# A nanobody against an *Acidovorax* globin

An aspartate sits at the rim of this site, beside a largely greasy helical surface, and the first loop of the binder reaches it through its own backbone. The target is a globin from an unclassified *Acidovorax*; the binder is a nanobody. All structures here are models, and every effect on binding is an estimate computed from them, with no experimental test so far.

Target sequence: MPGGPVAAGLRGPAPAGLYQALGEQEGIARLMDDLVERAVKDPRIGPIFQESFKQTKPQALKDSLTAQICLLAGGPCEYDGVDMQSAHMNMKIDKSHFNALVELLQDAMDARRIPFTQQNRLLALLAPMHRDIITVR

Starting nanobody: QVQLQESGGGLVQAGGSLRLSCAASGSNVRGSMMGWYRQAPGKQREFVAISLLDRTAYAGSVKGRFTISRDNAKNTVYLQMNSLEPEDTAVYYCNVNPLFGDYWGQGTQVTVSA

Folding the sequences together gives this model.
């Protein structure tokens, strides 16, 4: 059993202060809302999101993104009781789409007044994931 | 695309143990969230455990009894289930979630008898 004050279900080391700097679970959820809204409207990546949302509820993607960011940031996030009925989202993300998503995430974090140093901490945690995010070369 | 193959389910008496495996093919999943969900008859699918990089989280009902682990060299995630109870009876599904994707296995039945 973990010996820290982290909520039930979380294990492993947490980045100090990042979860709080992102606004905790509610703030992270709002950040993901903003990111998805920006992505849908962006001409570089919007068509991929719009096509996926014909088969997937946008809230399912937002919930999944929130859970992933929250786990990375070391948050005591709610995983119990969430109906994670995922529609089958098979987005084909290439390198240019990924670069656009990073820009949109940075824009969303700026709009929510997240300090630049904390933005960089989050981006650094996401960097190892980029090879698995990019599915088309 | 990612394809998932679960194994390790079966029938076990209460108090027993099982180890589920989920091998991924078609893409490297090292940076993807991987996890286990379960669905009992007549109930909605529920979260069991997730792993992303070196972070993990568990449902409250399984914490301390179940352990998720991964072997990135084998592109495989595991669920070690100890101290099994009849209410753990369900179809267990492996899930791989690269940030903008969502892949599910076919499920493996776990039945825990009294």
């Amino acid at each position: 059993m973990p010996g820290g004050p982290v909520a039930a279900g979380l294990r492993g080391p947490a980045p100090a202060g990042l979860y709080q700097a992102l606004g905790e679970q509610e703030g992270i959820a709002r950040l993901m809302d903003d990111l998805v809204e920006r992505a849908v409207k962006d001409p570089r990546i919007g068509p991929i999101f719009q096509e996926s949302f014909k088969q997937t509820k946008p809230q399912a993607l937002k919930d999944s993104l929130t859970a992933q960011i929250c786990l990375l940031a070391g948050g005591p996030c709610e995983y119990d009781g969430v109906d994670m009925q995922s529609a089958h989202m098979n987005m084909k993300i290439d390198k240019s789409h990924f670069n656009a998503l990073v820009e949109l995430l940075q824009d969303a974090m700026d709009a929510r007044r997240i300090p630049f140093t904390q933005q960089n901490r989050l981006l650094a945690l996401l960097a190892p994931m980029h090879r698995d995010i990019i599915t088309v070369r | 695309q990612v394809q998932l193959q679960e194994s390790g389910g079966g029938l076990v008496q209460a108090g027993g143990s099982l180890r589920l495996s989920c091998a991924a093919s078609g893409s490297n999943v090292r940076g993807s969230m991987m996890g286990w969900y379960r669905q009992a008859p007549g109930k909605q699918r529920e979260f069991v455990a997730i792993s992303l990089l070196d972070r993990t989280a568990y449902a409250g009902s399984v914490k301390g009894r179940f352990t998720i682990s991964r072997d990135n060299a084998k592109n495989t995630v595991y669920l070690q289930m100890n101290s099994l109870e009849p209410e753990d009876t369900a179809v267990y599904y492996c899930n791989v979630n690269p940030l903008f994707g969502d892949y599910w296995g076919q499920g493996t039945q776990v039945t825990v008898s009294a």

Numbering runs sequentially along each chain as shown. The aspartate is target Asp132, met by binder residues Arg30, Gly31 and Ser32 in CDR1. CDR2 lies over target Leu71, Leu72 and Met129, with Arg55 reaching the loop at Pro13. In CDR3, Phe100 fills a pocket lined by target Phe49, Leu65 and Leu101, while Asp102 pairs with Met89. Each mutant below is built on the running best at that point.

## Leu52Ile

Leu52 in CDR2 rests against target Gln68, Leu72 and Met129. The mutation keeps a greasy side chain of the same size but moves its branch point closer to the backbone.

Scored the Leu52Ile mutant; predicted verdict: detrimental. The starting design stays the running best. The model gives no reliable placement for Ile52, so the contacts do not explain the loss. Side-chain shape may matter here, since greasiness hardly changes.

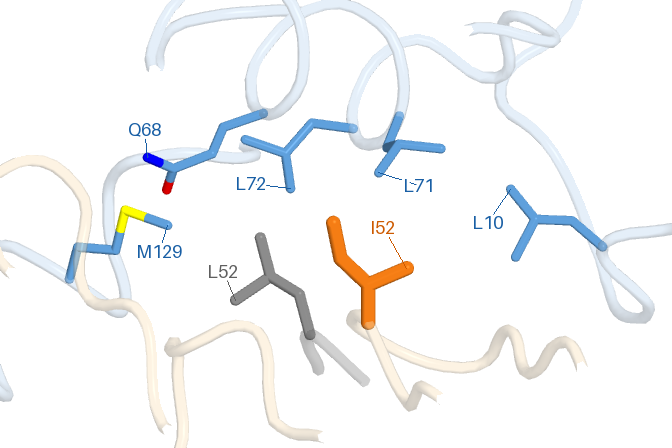
Leu52Ile in close-up, with the old side chain in gray, the new one in orange and target residues Leu10, Gln68, Leu71, Leu72 and Met129 in blue. These views use one predicted model apiece and draw its polar contacts as dashes; only those that persist from model to model count as bonds in the text.

## Asp102Thr

Asp102 in CDR3 pairs with target Met89, backbone to backbone. The mutation swaps a charged side chain for a small, neutral one.

Introducing Asp102Thr is predicted to raise binding to the target, and the mutant becomes the running best. The backbone pairing survives, and Thr102 now also touches target Ala87 and Met89. A likely reason is that an uncharged side chain sits more comfortably beside these nonpolar neighbors.

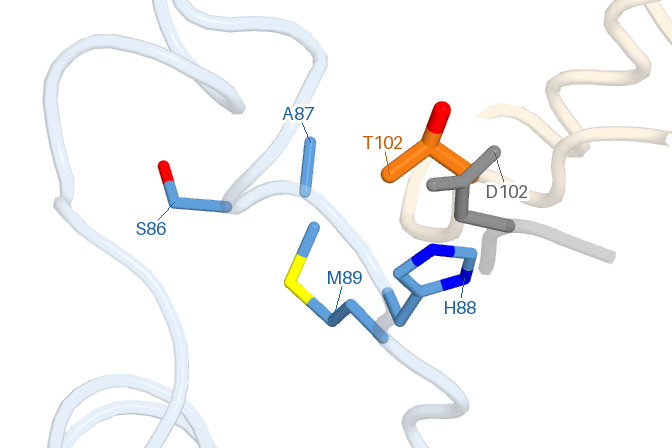
Asp102Thr in close-up, with target residues Ser86, Ala87, His88 and Met89.

## Tyr103Asn

Tyr103, at the end of CDR3, lies against target Met89 and Asn90. Its side chain hydrogen-bonds to Asn90 and to the backbone of Met89. Asparagine is polar too, but smaller and without the ring.

Looked at Tyr103Asn today. Predicted call: strongly reduces binding. The running best is unchanged. Asn103 keeps no lasting contact with the target, and the whole binder shifts in the model. The shorter side chain probably cannot replace what the tyrosine ring provides.

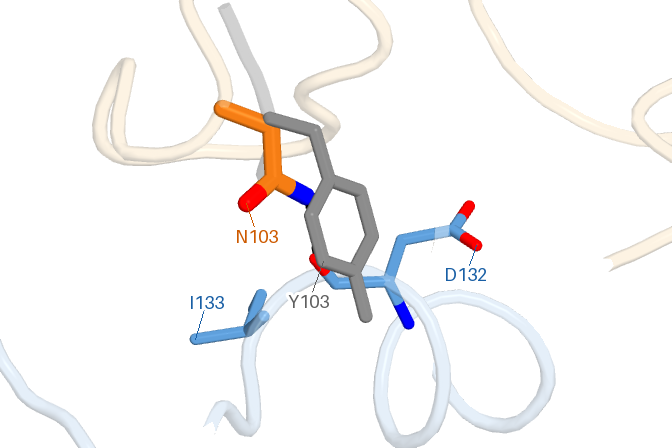
Tyr103Asn in close-up, the old binder laid onto the new pose, with target residues Asp132 and Ile133.

## Gly101Asn

Gly101 in CDR3 only grazes target Met89. The mutation gives this bare position a polar side chain.

If Gly101Asn goes ahead, the running best is predicted to be the better binder of the target, so it stays. Asn101 does find partners: its side chain hydrogen-bonds to the backbone of target Met91, Lys92 and Ile93. But the pose shifts, and Met33, Tyr37 and Leu52 each lose a target contact. The local gain may not pay for those losses.

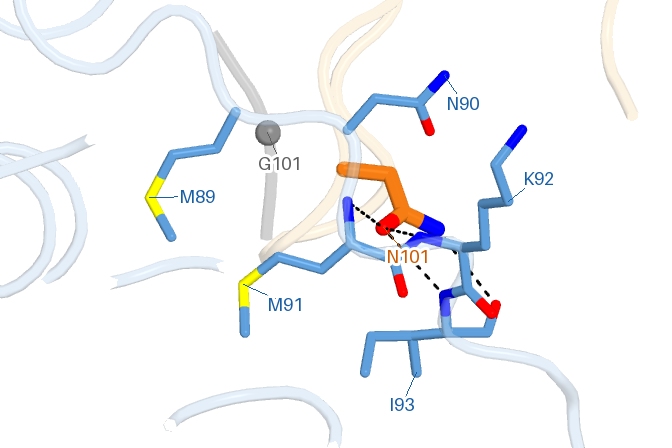
Gly101Asn in close-up, with target residues Met89, Asn90, Met91, Lys92 and Ile93.

## Ala57Gln, Tyr58Trp and Gly101Asn

Gly101Asn returns with two CDR2 mutations. Ala57 has slight contact with target Leu71 and Cys77, and Tyr58 with Val6.

With all three applied, binding to the target is presumably enhanced by a wide margin, and this mutant becomes the running best. The Gln57 side chain hydrogen-bonds to the backbone of target Cys77, Trp58 covers Gly9 and Arg11, and Asn101 now bonds to the backbone of Asn90 and Met91. Ser32 also gains hydrogen bonds to Asp132. The larger CDR2 side chains may help hold a pose that suits Asn101, but the three effects cannot be separated.

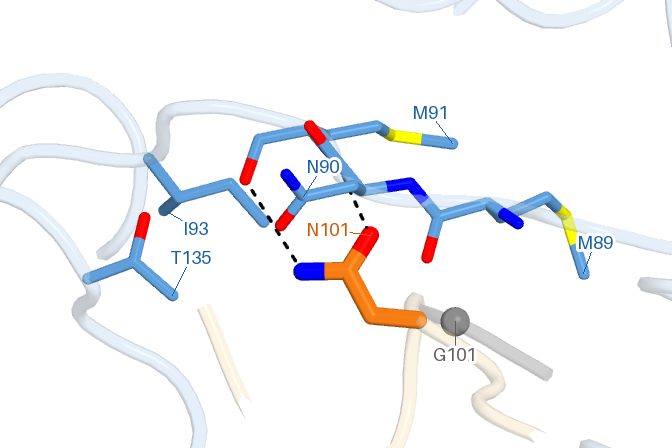
Gly101Asn within the triple mutant, with target residues Met89, Asn90, Met91, Ile93 and Thr135.

## Trp58Asn, Asn101Ala and Tyr103Thr

Trp58 covers target Gly9 and Arg11, Asn101 holds the Asn90 and Met91 backbone, and Tyr103 contacts Asn90. All three side chains become smaller.

What this trio does, basically, is reduce binding severely, by prediction; the running best stands. Asn58 and Thr103 make no lasting contact, and Ala101 has only slight contact with Met89 and Met91. Lost side-chain reach is the plausible common cause, though the shares of blame are unknown.

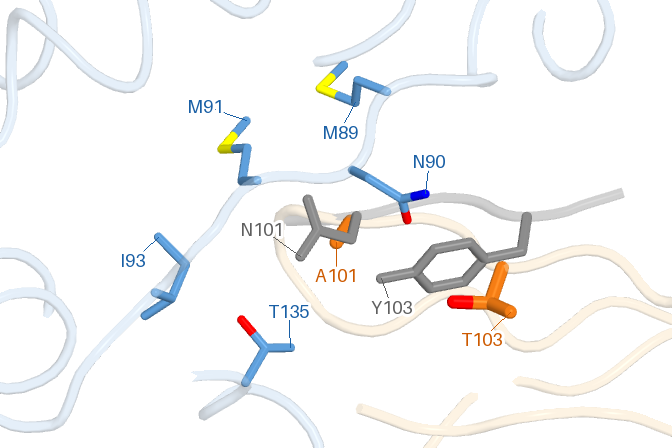
Asn101Ala and Tyr103Thr in close-up, with target residues Met89, Asn90, Met91, Ile93 and Thr135.

## Tyr103Asn in the newer background

The same mutation is tried again, now beside Gln57, Trp58 and Asn101. Here Tyr103 touches and hydrogen-bonds to target Asn90, without its former bond to Met89.

Scored the Tyr103Asn mutant; predicted verdict: heavily detrimental. The running best is kept. Asn103 has only slight contact with Asn90, the pose shifts, and the backbone hydrogen bonds from Gly31 and Ser32 to Asp132 disappear. As before, asparagine is probably too small to stand in for the ring.

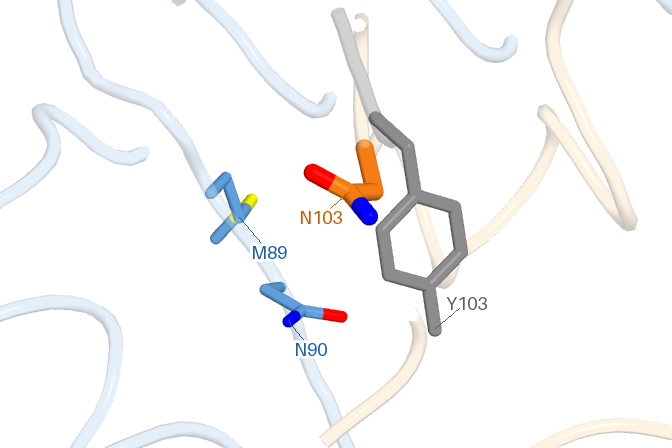
Tyr103Asn in close-up, with target residues Met89 and Asn90.

## Arg55Phe

Arg55 in CDR2 lies along target Leu10, Ala14, Leu71 and Gly74, and its side chain hydrogen-bonds to the backbone of Gly12, Pro13 and Leu71. Phenylalanine offers bulk but no hydrogen bonds.

Introducing Arg55Phe is predicted to lower binding to the target greatly, so the running best remains. Phe55 cannot be placed reliably in the model. The likely problem is that its side chain cannot satisfy the exposed backbone groups that arginine serves.

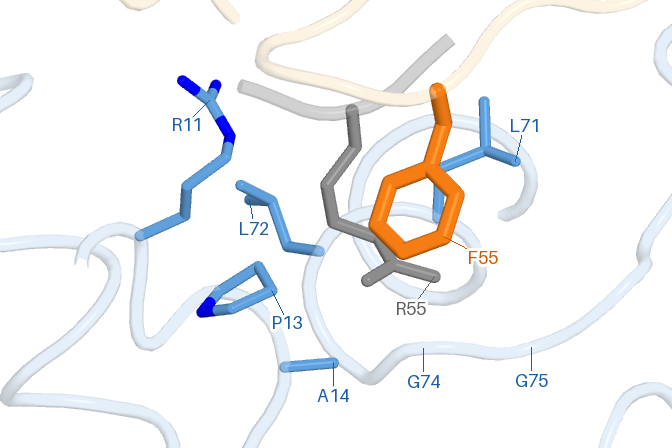
Arg55Phe in close-up, with target residues Arg11, Pro13, Ala14, Leu71, Leu72, Gly74 and Gly75.

## Val29Thr, Thr56Asp and Asn97Asp

Val29 in CDR1 has slight contact with target Asp132. Thr56 in CDR2 lies near Gly9, Leu10, Arg11 and Leu71, and Asn97 in CDR3 near Ser64, Gln68 and Met84. Two of the three mutations add a negative charge.

Looked at this triple mutant today. Predicted call: strongly reduces binding. The running best does not change. Asp97 hydrogen-bonds to Gln68, but Asp56 makes no lasting contact and Ser32 loses its hydrogen bonds to Asp132. The added charges may be unwelcome, though this mutant cannot show which mutation does the damage.

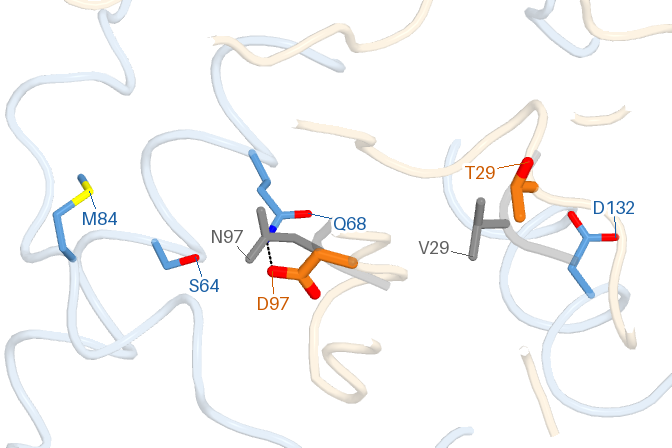
Asn97Asp and Val29Thr in close-up, with target residues Ser64, Gln68, Met84 and Asp132.

## Trp58Tyr

Trp58 covers target Gly9 and Arg11. Tyrosine keeps an aromatic ring but is smaller.

If Trp58Tyr goes ahead, the running best is expected to be the better binder of the target, and it is retained. Tyr58 makes no lasting contact, and hydrogen bonds from Gln1 to Asn90 and from Arg55 to the Pro13 backbone are also lost. Tryptophan's greater size seems to be what this spot uses.

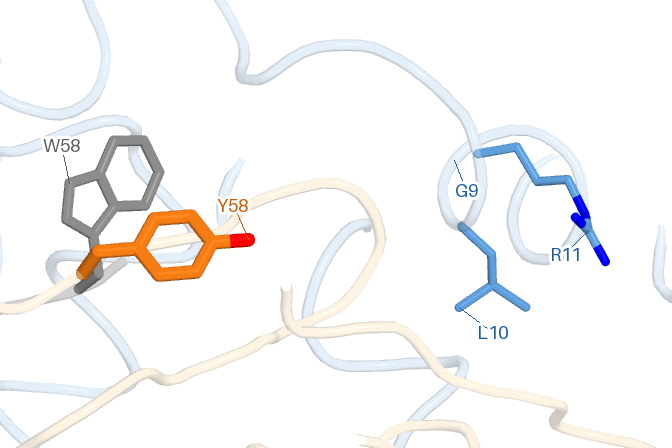
Trp58Tyr in close-up, with target residues Gly9, Leu10 and Arg11.

## Arg30Gly and Pro98Ala

Arg30 in CDR1 has slight contact with target Asp132, and in the starting design it also sits near the like-charged Arg131. Pro98 in CDR3 rests against Asp132. Both mutations trim the side chain.

With the pair applied, binding to the target is presumably enhanced, and the mutant becomes the running best. The backbone of Gly30 hydrogen-bonds to Asp132, and Ala98 still touches that residue. Relief from the nearby positive charge may contribute, but neither mutation can be credited alone.

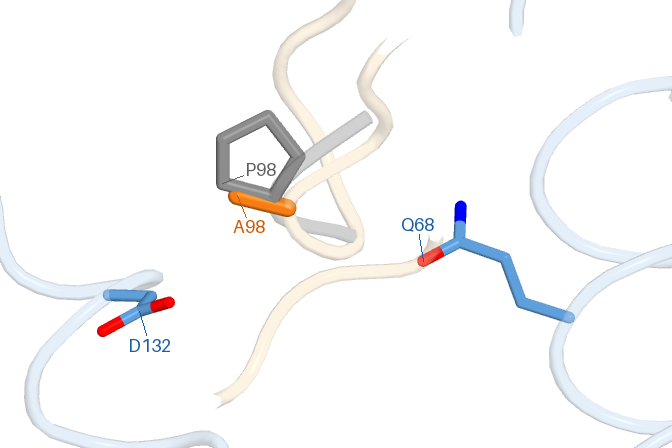
Pro98Ala in close-up, with target residues Gln68 and Asp132.

## Val29Phe, Leu52Gly and Ala98Leu

Val29 and Ala98 both lie near target Asp132, while Leu52 covers Leu71, Leu72 and Met129. Two side chains grow and one vanishes.

What this combination does, basically, is reduce binding drastically, by prediction; the running best holds. Leu98 reaches Met129, Asp132 and Ile133, but Gly52 leaves its patch empty. The pose shifts, and Gly30 and Ser32 lose hydrogen bonds to Asp132. The missing greasy side chain at 52 is a plausible contributor, not a proven one.

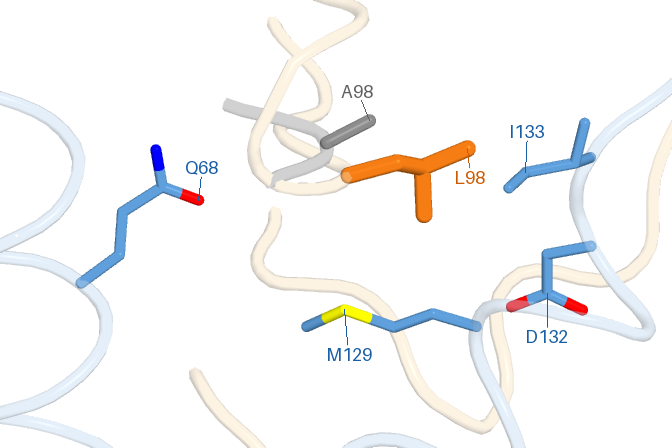
Ala98Leu in close-up, with target residues Gln68, Met129, Asp132 and Ile133.

## Gln57Ser

Gln57 touches target Leu10, Leu71 and Tyr79, and its side chain hydrogen-bonds to Tyr79 and to the backbone of Gly75. Serine stays polar but is much shorter.

Scored the Gln57Ser mutant; predicted verdict: detrimental. The running best carries on. Ser57 hydrogen-bonds to the backbone of Cys77 but loses the other contacts. Glutamine's length is the likely advantage.

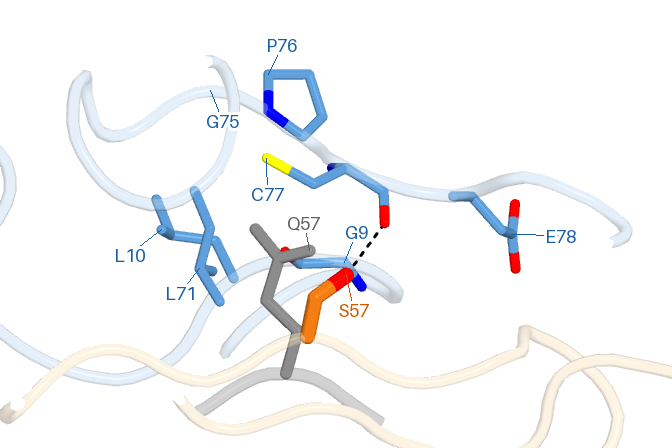
Gln57Ser in close-up, with target residues Gly9, Leu10, Leu71, Gly75, Pro76, Cys77 and Glu78.

## Asn97Asp

Asn97 hydrogen-bonds to target Ser64 and touches Gln68. This mutation, now on its own, turns a neutral amide into a negative charge at nearly the same size.

Introducing Asn97Asp is predicted to lower binding to the target greatly, so the running best stays. Asp97 bonds to Gln68 but loses Ser64, the pose shifts, and the Gly30 and Ser32 hydrogen bonds to Asp132 break. With size almost constant, the added charge is the likely culprit.

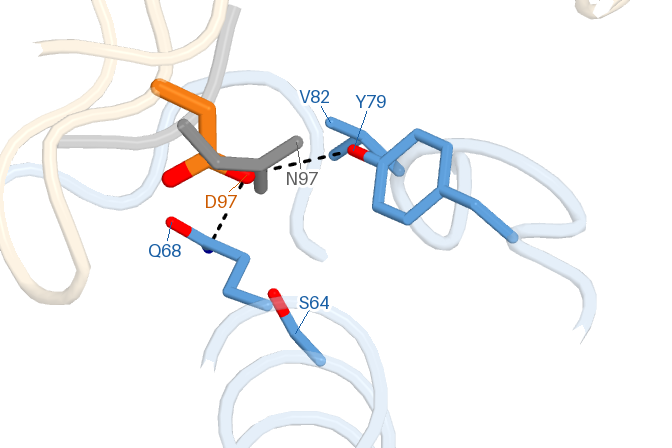
Asn97Asp in close-up, with target residues Ser64, Gln68, Tyr79 and Val82.

## Arg55Asp and Ala59Pro

Arg55 lies against target Leu71 and Leu72, and its side chain hydrogen-bonds to the backbone of Pro13 and Leu72. Ala59 makes no lasting contact. One mutation reverses a charge; the other brings in a rigid proline.

Looked at this double mutant today. Predicted call: strongly reduces binding. The running best is not replaced. Neither new residue can be placed reliably. Aspartate is probably too short to cover arginine's contacts, but proline's share is unknown.

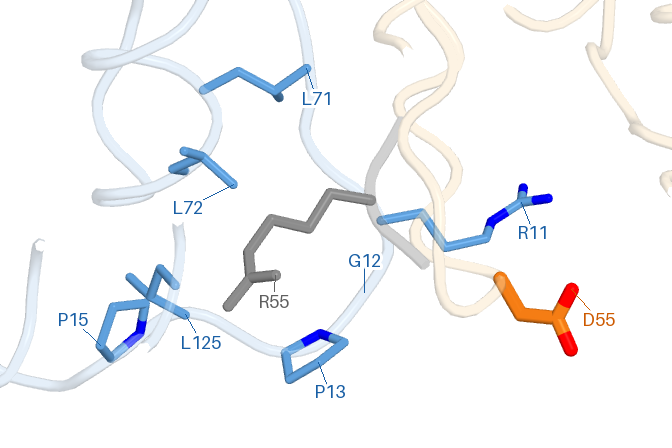
Arg55Asp in close-up, the variant laid onto the earlier design's pose, with target residues Arg11, Gly12, Pro13, Pro15, Leu71, Leu72 and Leu125.

## The overall best

The Arg30Gly and Pro98Ala mutant, which also carries Ala57Gln, Tyr58Trp, Gly101Asn and Asp102Thr, finishes as the overall best. It is predicted to bind far better than the starting design.

Final nanobody: QVQLQESGGGLVQAGGSLRLSCAASGSNVGGSMMGWYRQAPGKQREFVAISLLDRTQWAGSVKGRFTISRDNAKNTVYLQMNSLEPEDTAVYYCNVNALFNTYWGQGTQVTVSA

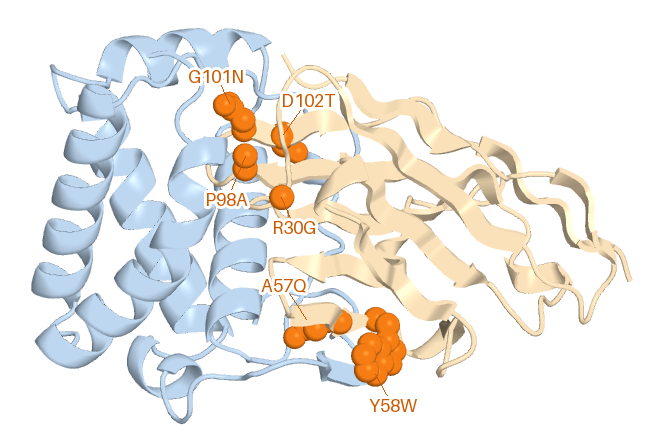
The whole final complex, target in pale blue and binder in pale orange, with side chains that differ from the start as orange spheres.

## What this target wants from a binder

The predictions favor a large aromatic at 103 to meet target Asn90; asparagine fails there in two backgrounds. They favor arginine at 55, long enough to lie on Leu71 and bond to the backbone near Pro13. At 97 they favor a neutral amide beside Ser64 and Gln68, and disfavor a negative charge.

In CDR2, tryptophan at 58 is favored over tyrosine, and glutamine at 57 over serine. Leucine at 52 is favored over isoleucine. At 102, small and neutral beats charged. Asparagine at 101 depends on context: it is unfavorable alone, but part of a strongly favored trio.

Around Asp132, a slim CDR1 that offers its backbone looks promising, with a small residue at 98, though the support comes from paired mutations. Phe100 fills the greasy pocket throughout but is never varied, so its importance is only inferred. The main things to avoid are shortened side chains at 55, 57, 58 and 103, and new negative charge at 97.